Q: The target is a bacterial Rieske domain-containing protein.

Target sequence: MDYTKVADKNELMPNTMKLVIVGDKEVLLANLGGAYYAIANKCTHLGGSLVKGTLEGGIVTCPKHKAQFDVKTGEALAEAKIGFIKMKVKDEASYEVKIDGDNILIGLP

Starting nanobody, numbered sequentially: QVQLVESGGGLVQAGGSLRLSCAASGFTFSSQNMYWYRQAPGKEREWVAAILYEGDSTRYADSVKGRFTISRDNAKNTVYLQMNSLKPEDTAVYYCNVAVAYIPGKVEKYWGQGTQVTVSA

A model of the two together, with the target as the first chain:
Amino acid sequence: MDYTKVADKNELMPNTMKLVIVGDKEVLLANLGGAYYAIANKCTHLGGSLVKGTLEGGIVTCPKHKAQFDVKTGEALAEAKIGFIKMKVKDEASYEVKIDGDNILIGLP
Amino acid sequence: QVQLVESGGGLVQAGGSLRLSCAASGFTFSSQNMYWYRQAPGKEREWVAAILYEGDSTRYADSVKGRFTISRDNAKNTVYLQMNSLKPEDTAVYYCNVAVAYIPGKVEKYWGQGTQVTVSA
Repeated sequence: MDYTKVADKNELMPNTMKLVIVGDKEVLLANLGGAYYAIANKCTHLGGSLVKGTLEGGIVTCPKHKAQFDVKTGEALAEAKIGFIKMKVKDEASYEVKIDGDNILIGLP
Repeated sequence: QVQLVESGGGLVQAGGSLRLSCAASGFTFSSQNMYWYRQAPGKEREWVAAILYEGDSTRYADSVKGRFTISRDNAKNTVYLQMNSLKPEDTAVYYCNVAVAYIPGKVEKYWGQGTQVTVSA
């Protein structure tokens, strides 16, 4: 597990989120009341950038098709239907976050 | 130790109601989203409802919207699921769920043992 500094704490106010880049991956970094969480930024339903959506109570809503994800775990909160086929909205990857002083670091596998 | 204990399940006829409870311990209850899931025989566990740590905000799966109501009592560390207008397809084991960070940046999911709900035609 390699940790990469992605932000200082002062760059991310409580109950907000921002896009950070780790290697070639877009990562949504969220501050939930002083605790930090990271998930993949690309919406698994039909694409879209989750950071451009809305965040409420630790749930991010994708701006394109309103898929919802828990930012602590990446877990999707809905089933998708396309015609007669039920499709589970896939979870987003979640990443470990480490705090070192004022530095926010993200660990990738 | 995080513990979640569901109760209130049972056998009920279609159109009836049940109220499930989940007693929680081992974490700061008021700061966590709480979830209900269910699993019917031979099917994957599916999300049913969420109540966010911001008190009044709730989310529901489309299949239960308008029939189920999730609520919480932070003084009793308990989350509830009021299930009205029950249908045979609501038959499942219902699970309470929480995700807790016990190490900075590392989140673990916890599940109760489940409570059986059976809705007869």

A: All structures and mutation effects here are inferred from computer predictions, not measured.

Q: What does Ala101→Val + Pro104→Trp do in the binder's CDR3?

A: It is predicted to bind far worse. Ala101 only grazes the target's Tyr37, and Pro104 its Val97. With the larger side chains no reliable pose emerges, and those faint contacts don't explain why.

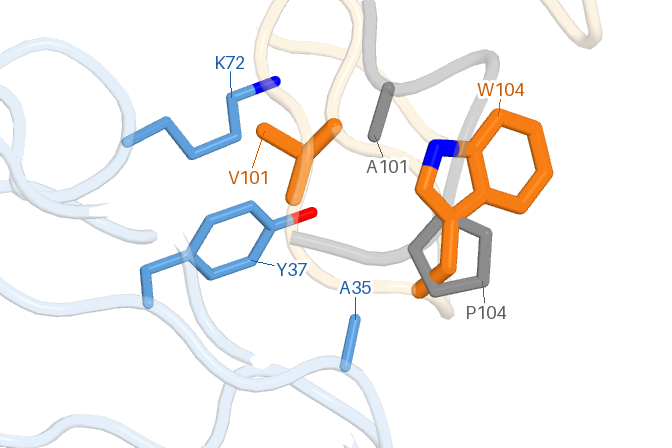
Ala101→Val + Pro104→Trp on the earlier pose near target Tyr37 and Lys72, with old side chains gray, new ones orange and target residues blue. Throughout, dashed lines are the polar contacts of just the one model drawn; only those that persist from model to model count as bonds in the text.

Q: And Ala101→Trp + Gly105→His, in the same loop?

A: This is also far inferior by the score. The binder's Gly105 brushes target Tyr95, Glu96 and Val97, but the variant cannot be placed with confidence. Added bulk or lost glycine flexibility may disturb the loop.

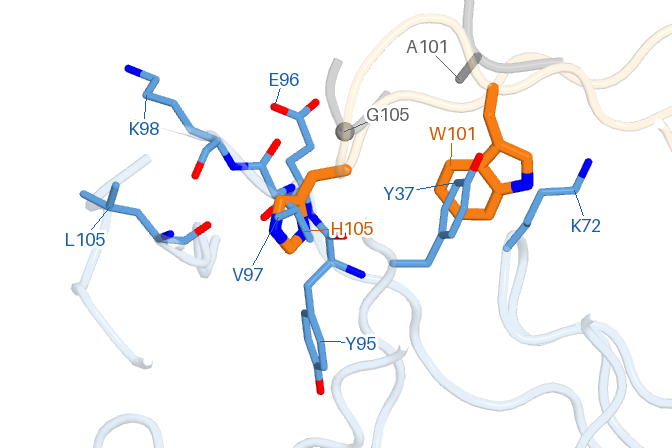
Ala101→Trp + Gly105→His on the earlier pose, near target Tyr37, Tyr95 and Glu96.

Q: What about Glu54→Ser + Pro104→Val + Val107→Leu?

A: Predicted binding is much worse, and the pose uncertain. In CDR2, Glu54 hydrogen-bonds to the target's Gly57 backbone, while CDR3's Val107 rests against target Tyr37 and Lys72. Serine may fall short and leucine may crowd, though no mutation is isolated.

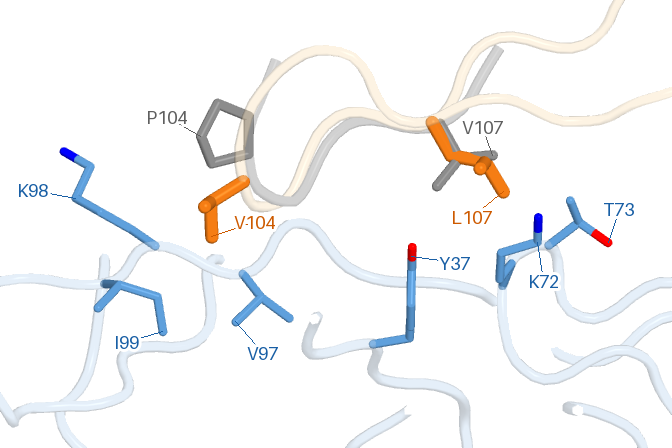
Val107→Leu and Pro104→Val on the earlier pose, near target Tyr37, Lys72 and Val97.

Q: How does Gln32→Arg + Arg59→Lys fare?

A: It is far inferior by the score, with no dependable pose. CDR1's Gln32 hydrogen-bonds to target Lys72, which could repel an arginine. CDR2's Arg59 forms a salt bridge with target Glu56; lysine keeps the charge but has less reach.

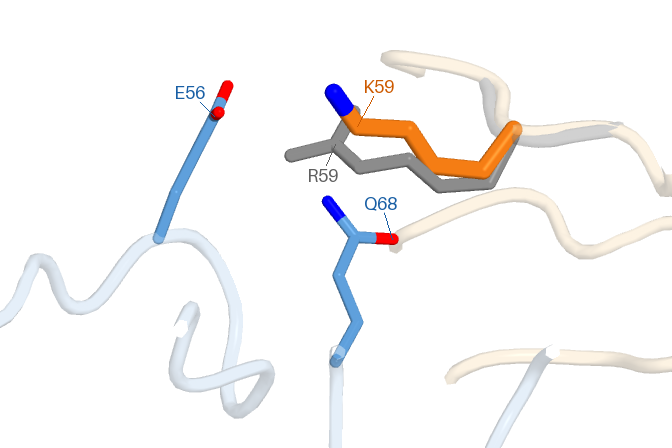
Arg59→Lys on the earlier pose, beside target Glu56 and Gln68.

Q: The next round is Glu54→Gln + Lys109→Asn. What happens?

A: The pair is predicted to bind far worse, and its placement is unclear. CDR3's Lys109 lies against target Thr73 and pairs with Glu75. Neutral asparagine cannot form that salt bridge, a plausible cost, although the binder's Glu54 loses its charge too.

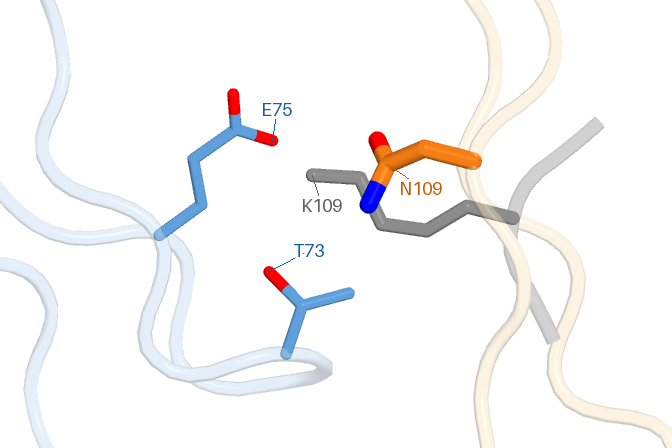
Lys109→Asn with target Thr73 and Glu75.

Q: What comes of Tyr35→Ile + Tyr53→Ser?

A: It is about level by the score, so the baseline stays. CDR1's Tyr35 hydrogen-bonds to target Asp70 and packs against Leu77; isoleucine, lacking a hydroxyl, meets target Ile59 instead. In CDR2, serine loses Tyr53's contact with target Gly57. The pose changes, so this doesn't show that the original arrangement can spare these tyrosines.

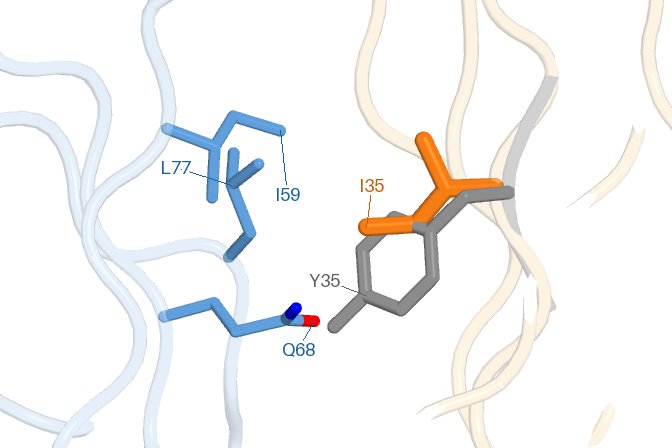
Tyr35→Ile, with the old binder laid onto the new pose, near target Ile59, Gln68 and Leu77.

Q: And Leu52→Met + Glu54→Asp, both in CDR2?

A: Binding is predicted to be far worse, with no trustworthy pose. Leu52 nestles against target Glu56, Gly57 and Ile59. Methionine changes its shape, and aspartate shortens the side chain reaching toward that Gly57, so this loop may need a close fit.

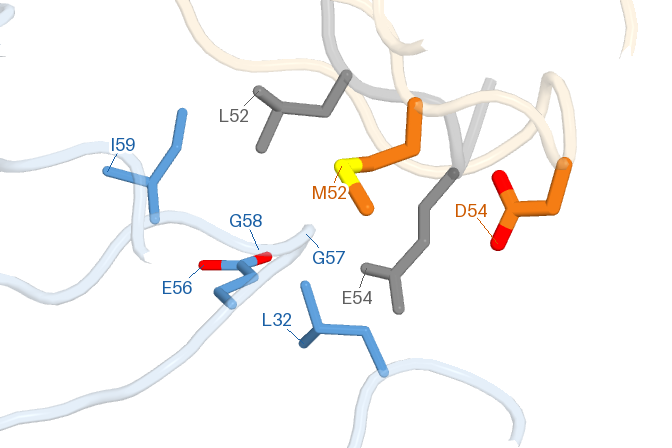
Leu52→Met + Glu54→Asp near target Glu56, Gly57 and Ile59.

Q: What does Tyr53→Thr + Pro104→Val + Gly105→Thr give?

A: A design far inferior by the score, without a settled pose. It removes the ring lying on target Gly57 and puts two branched residues into CDR3. Since serine at binder position 53 appears in an evenly matched variant, the CDR3 changes may matter more.

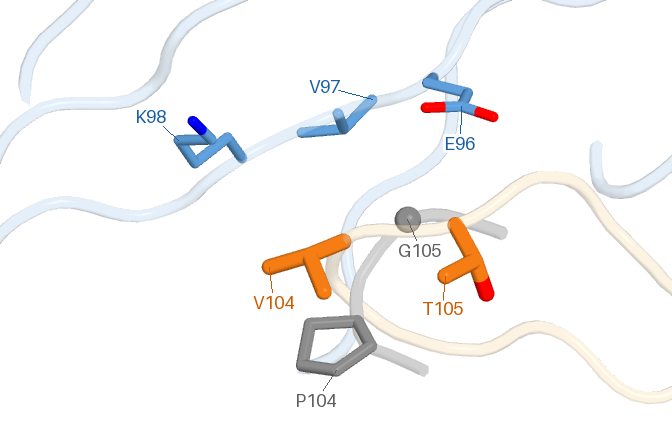
Gly105→Thr and Pro104→Val on the earlier pose, near target Glu96, Val97 and Lys98.

Q: How about Gly55→Asn + Tyr102→Ile?

A: This is predicted to bind better and becomes the baseline. Neither binder position, in CDR2 and CDR3 respectively, touches the target consistently before or after. The contacts don't explain the gain, though loop shape could play a part.

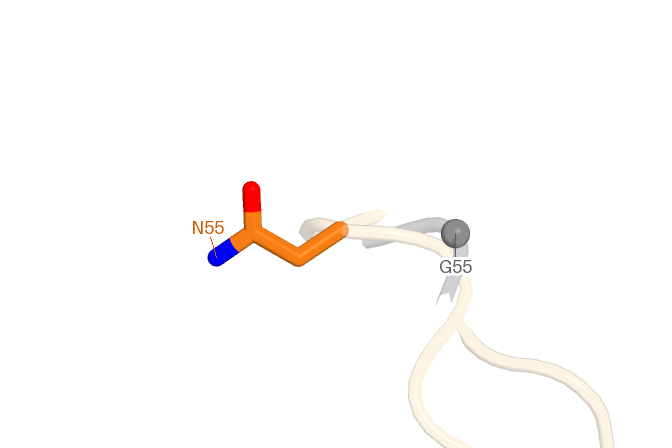
Gly55→Asn, with no target residue close enough to draw.

Q: What follows from Asn33→Ser + Ala99→Trp?

A: Against the new baseline it is far inferior by the score, and the pose is unresolved. CDR1's Asn33 hydrogen-bonds to the target's Gly57 backbone, and CDR3's Ala99 uses its own backbone to bond with target Lys72. Serine may be too short, or tryptophan too large.

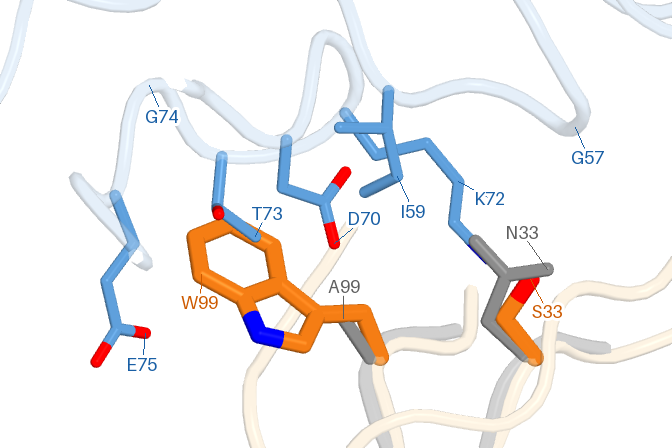
Asn33→Ser + Ala99→Trp on the earlier pose, near target Gly57, Asp70 and Lys72.

Q: And Asn33→Gly + Leu52→Asp?

A: Much worse binding is predicted, with no convincing pose. Glycine has no side chain to bond with target Gly57, while aspartate replaces hydrophobic packing with a negative charge beside target Glu56. Either could be costly.

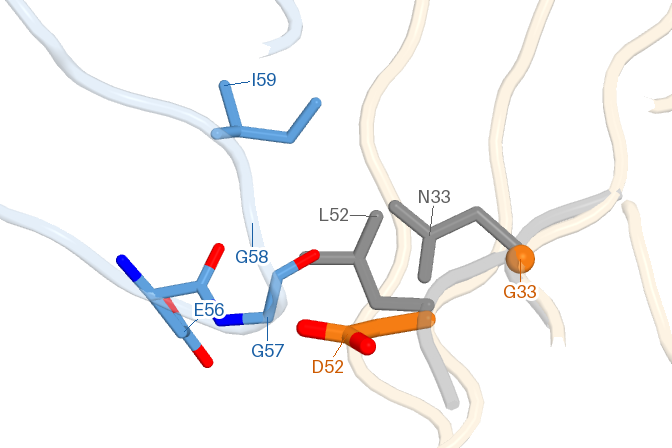
Asn33→Gly + Leu52→Asp on the earlier pose, near target Glu56, Gly57 and Ile59.

Q: What happens with Ser57→Arg + Ala101→Thr?

A: The pair is superior by the score and is carried forward. CDR2's Ser57 hydrogen-bonds to target Glu56; arginine packs against it and forms a salt bridge. Ala101 has no lasting contact in the baseline, whereas threonine's hydroxyl offers a partner for target Tyr37, and a hydrogen bond appears. In the binder's framework, Lys43 now meets target Ile82, and Glu46 lies against target Glu79 and bonds to the Ala80 backbone. Neither mutation alone can be credited.

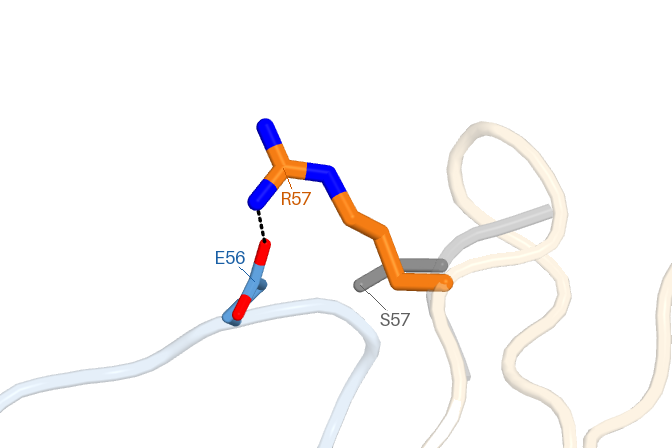
Ser57→Arg beside target Glu56.

Q: What about Gln32→Glu + Arg57→Ser + Pro104→Gly?

A: It is predicted to bind better still, making it the baseline. Glu32 turns the hydrogen bond with target Lys72 into a salt bridge. The restored Ser57 returns to hydrogen-bonding with target Glu56, so arginine isn't essential there. Binder position 104 has no stable contact either way, and Lys43 leaves target Ile82. The new charge pair is a plausible contributor, but it isn't tested alone.

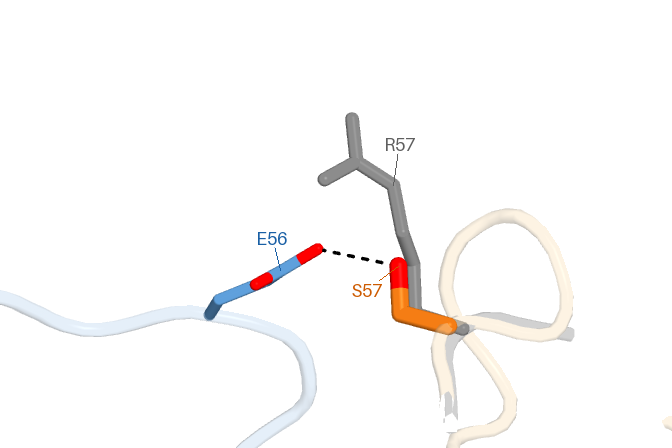
Arg57→Ser beside target Glu56.

Q: How does Leu52→Arg + Tyr53→Trp compare?

A: By the score it is far inferior, and no pose is reliable. Both binder residues lie against target Gly57. Arginine could in principle pair with target Glu56, but the two larger side chains may not fit this loop.

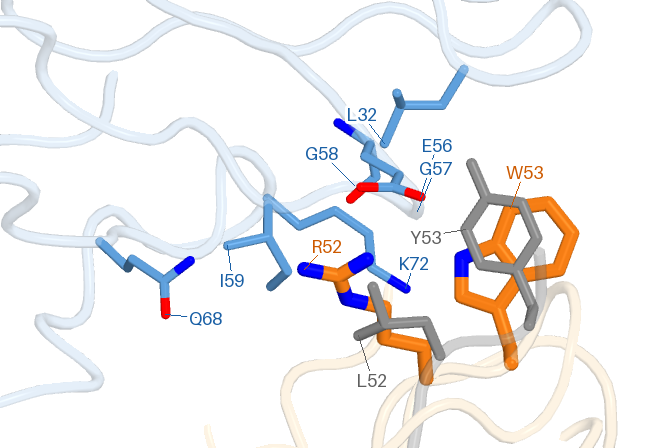
Leu52→Arg + Tyr53→Trp near target Glu56, Gly57 and Ile59.

Q: And Tyr53→His + Ser57→Asn + Ala99→Val?

A: This variant is predicted to bind worse. Asn57 keeps the hydrogen bond to target Glu56 and Val99 the backbone bond to target Lys72, each adding packing. The binder's Asn55 and Ser63 gain bonds to target Glu56 and Glu79, respectively. But His53 loses hold of target Gly57, and Leu52 slips off both Gly57 and Ile59, which may outweigh those gains.

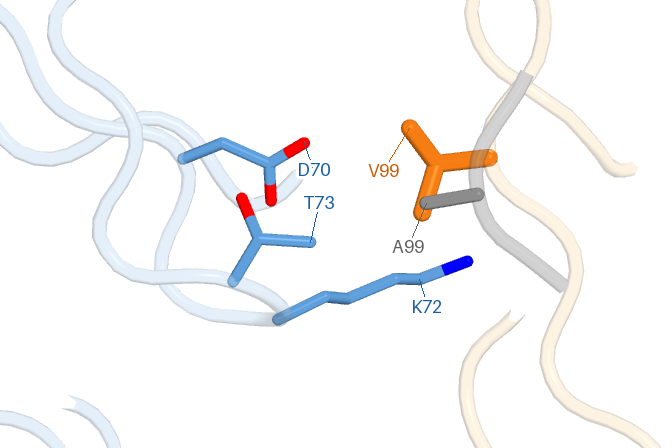
Ala99→Val near target Asp70, Lys72 and Thr73.

Q: What does Leu52→Gly + Tyr53→Ile + Ser57→Thr do?

A: It comes out far inferior by the score, with an uncertain pose. Threonine keeps a hydroxyl for target Glu56, but the leucine side chain and tyrosine ring covering target Gly57 are gone, which probably weakens CDR2's fit.

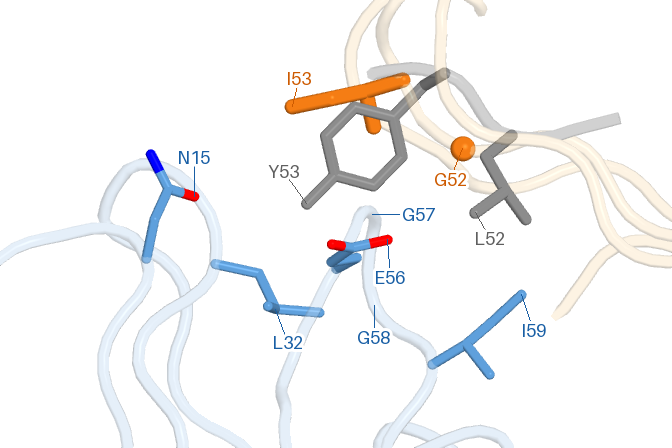
Leu52→Gly and Tyr53→Ile near target Glu56, Gly57 and Ile59.

Q: Which design is best overall?

A: The one carrying Gln32→Glu + Gly55→Asn + Ala101→Thr + Tyr102→Ile + Pro104→Gly. It is predicted to bind far better than the start, with a confidently modelled interface.

Its sequence: QVQLVESGGGLVQAGGSLRLSCAASGFTFSSENMYWYRQAPGKEREWVAAILYENDSTRYADSVKGRFTISRDNAKNTVYLQMNSLKPEDTAVYYCNVAVTIIGGKVEKYWGQGTQVTVSA

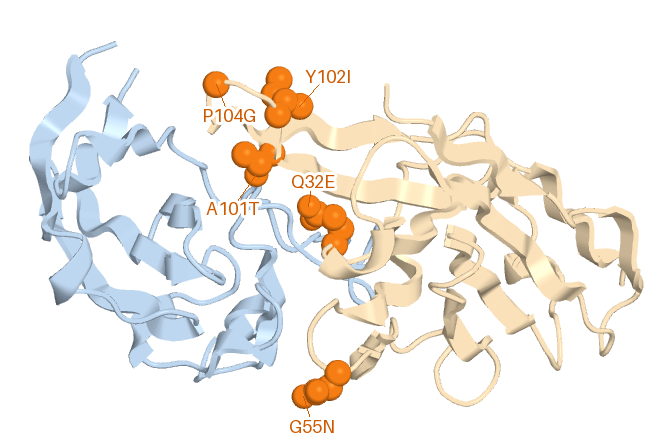
The final complex, with the target pale blue, the binder pale orange and side chains that differ from the start as orange spheres.

Q: What does this target want from a binder?

A: The predictions favor a close fit around the target's loop at Gly57. The binder's Leu52 and Tyr53 supply packing, while Asn33 and Glu54 hydrogen-bond to its backbone. They also favor complementary charges: binder Glu32 opposite target Lys72, Arg59 opposite Glu56, Lys109 opposite Glu75 and Glu44 opposite Lys88.

Binder position 57 suits a hydrogen-bond donor for target Glu56. In CDR3, small Ala99 and hydrophobic Val107 sit against target Lys72, and Thr101 bonds to target Tyr37. The binder's Tyr35, Tyr37 and Trp47 provide rings and hydrogen bonds across target Asp70, Glu75, Leu77 and Ala78.

The predictions argue against replacing the binder's Leu52, Asn33 or Glu54, putting a positive charge beside target Lys72, or adding bulk at binder positions 104 and 105 or tryptophan at 99 or 101. Every round combines mutations, so these preferences for individual positions remain inferences.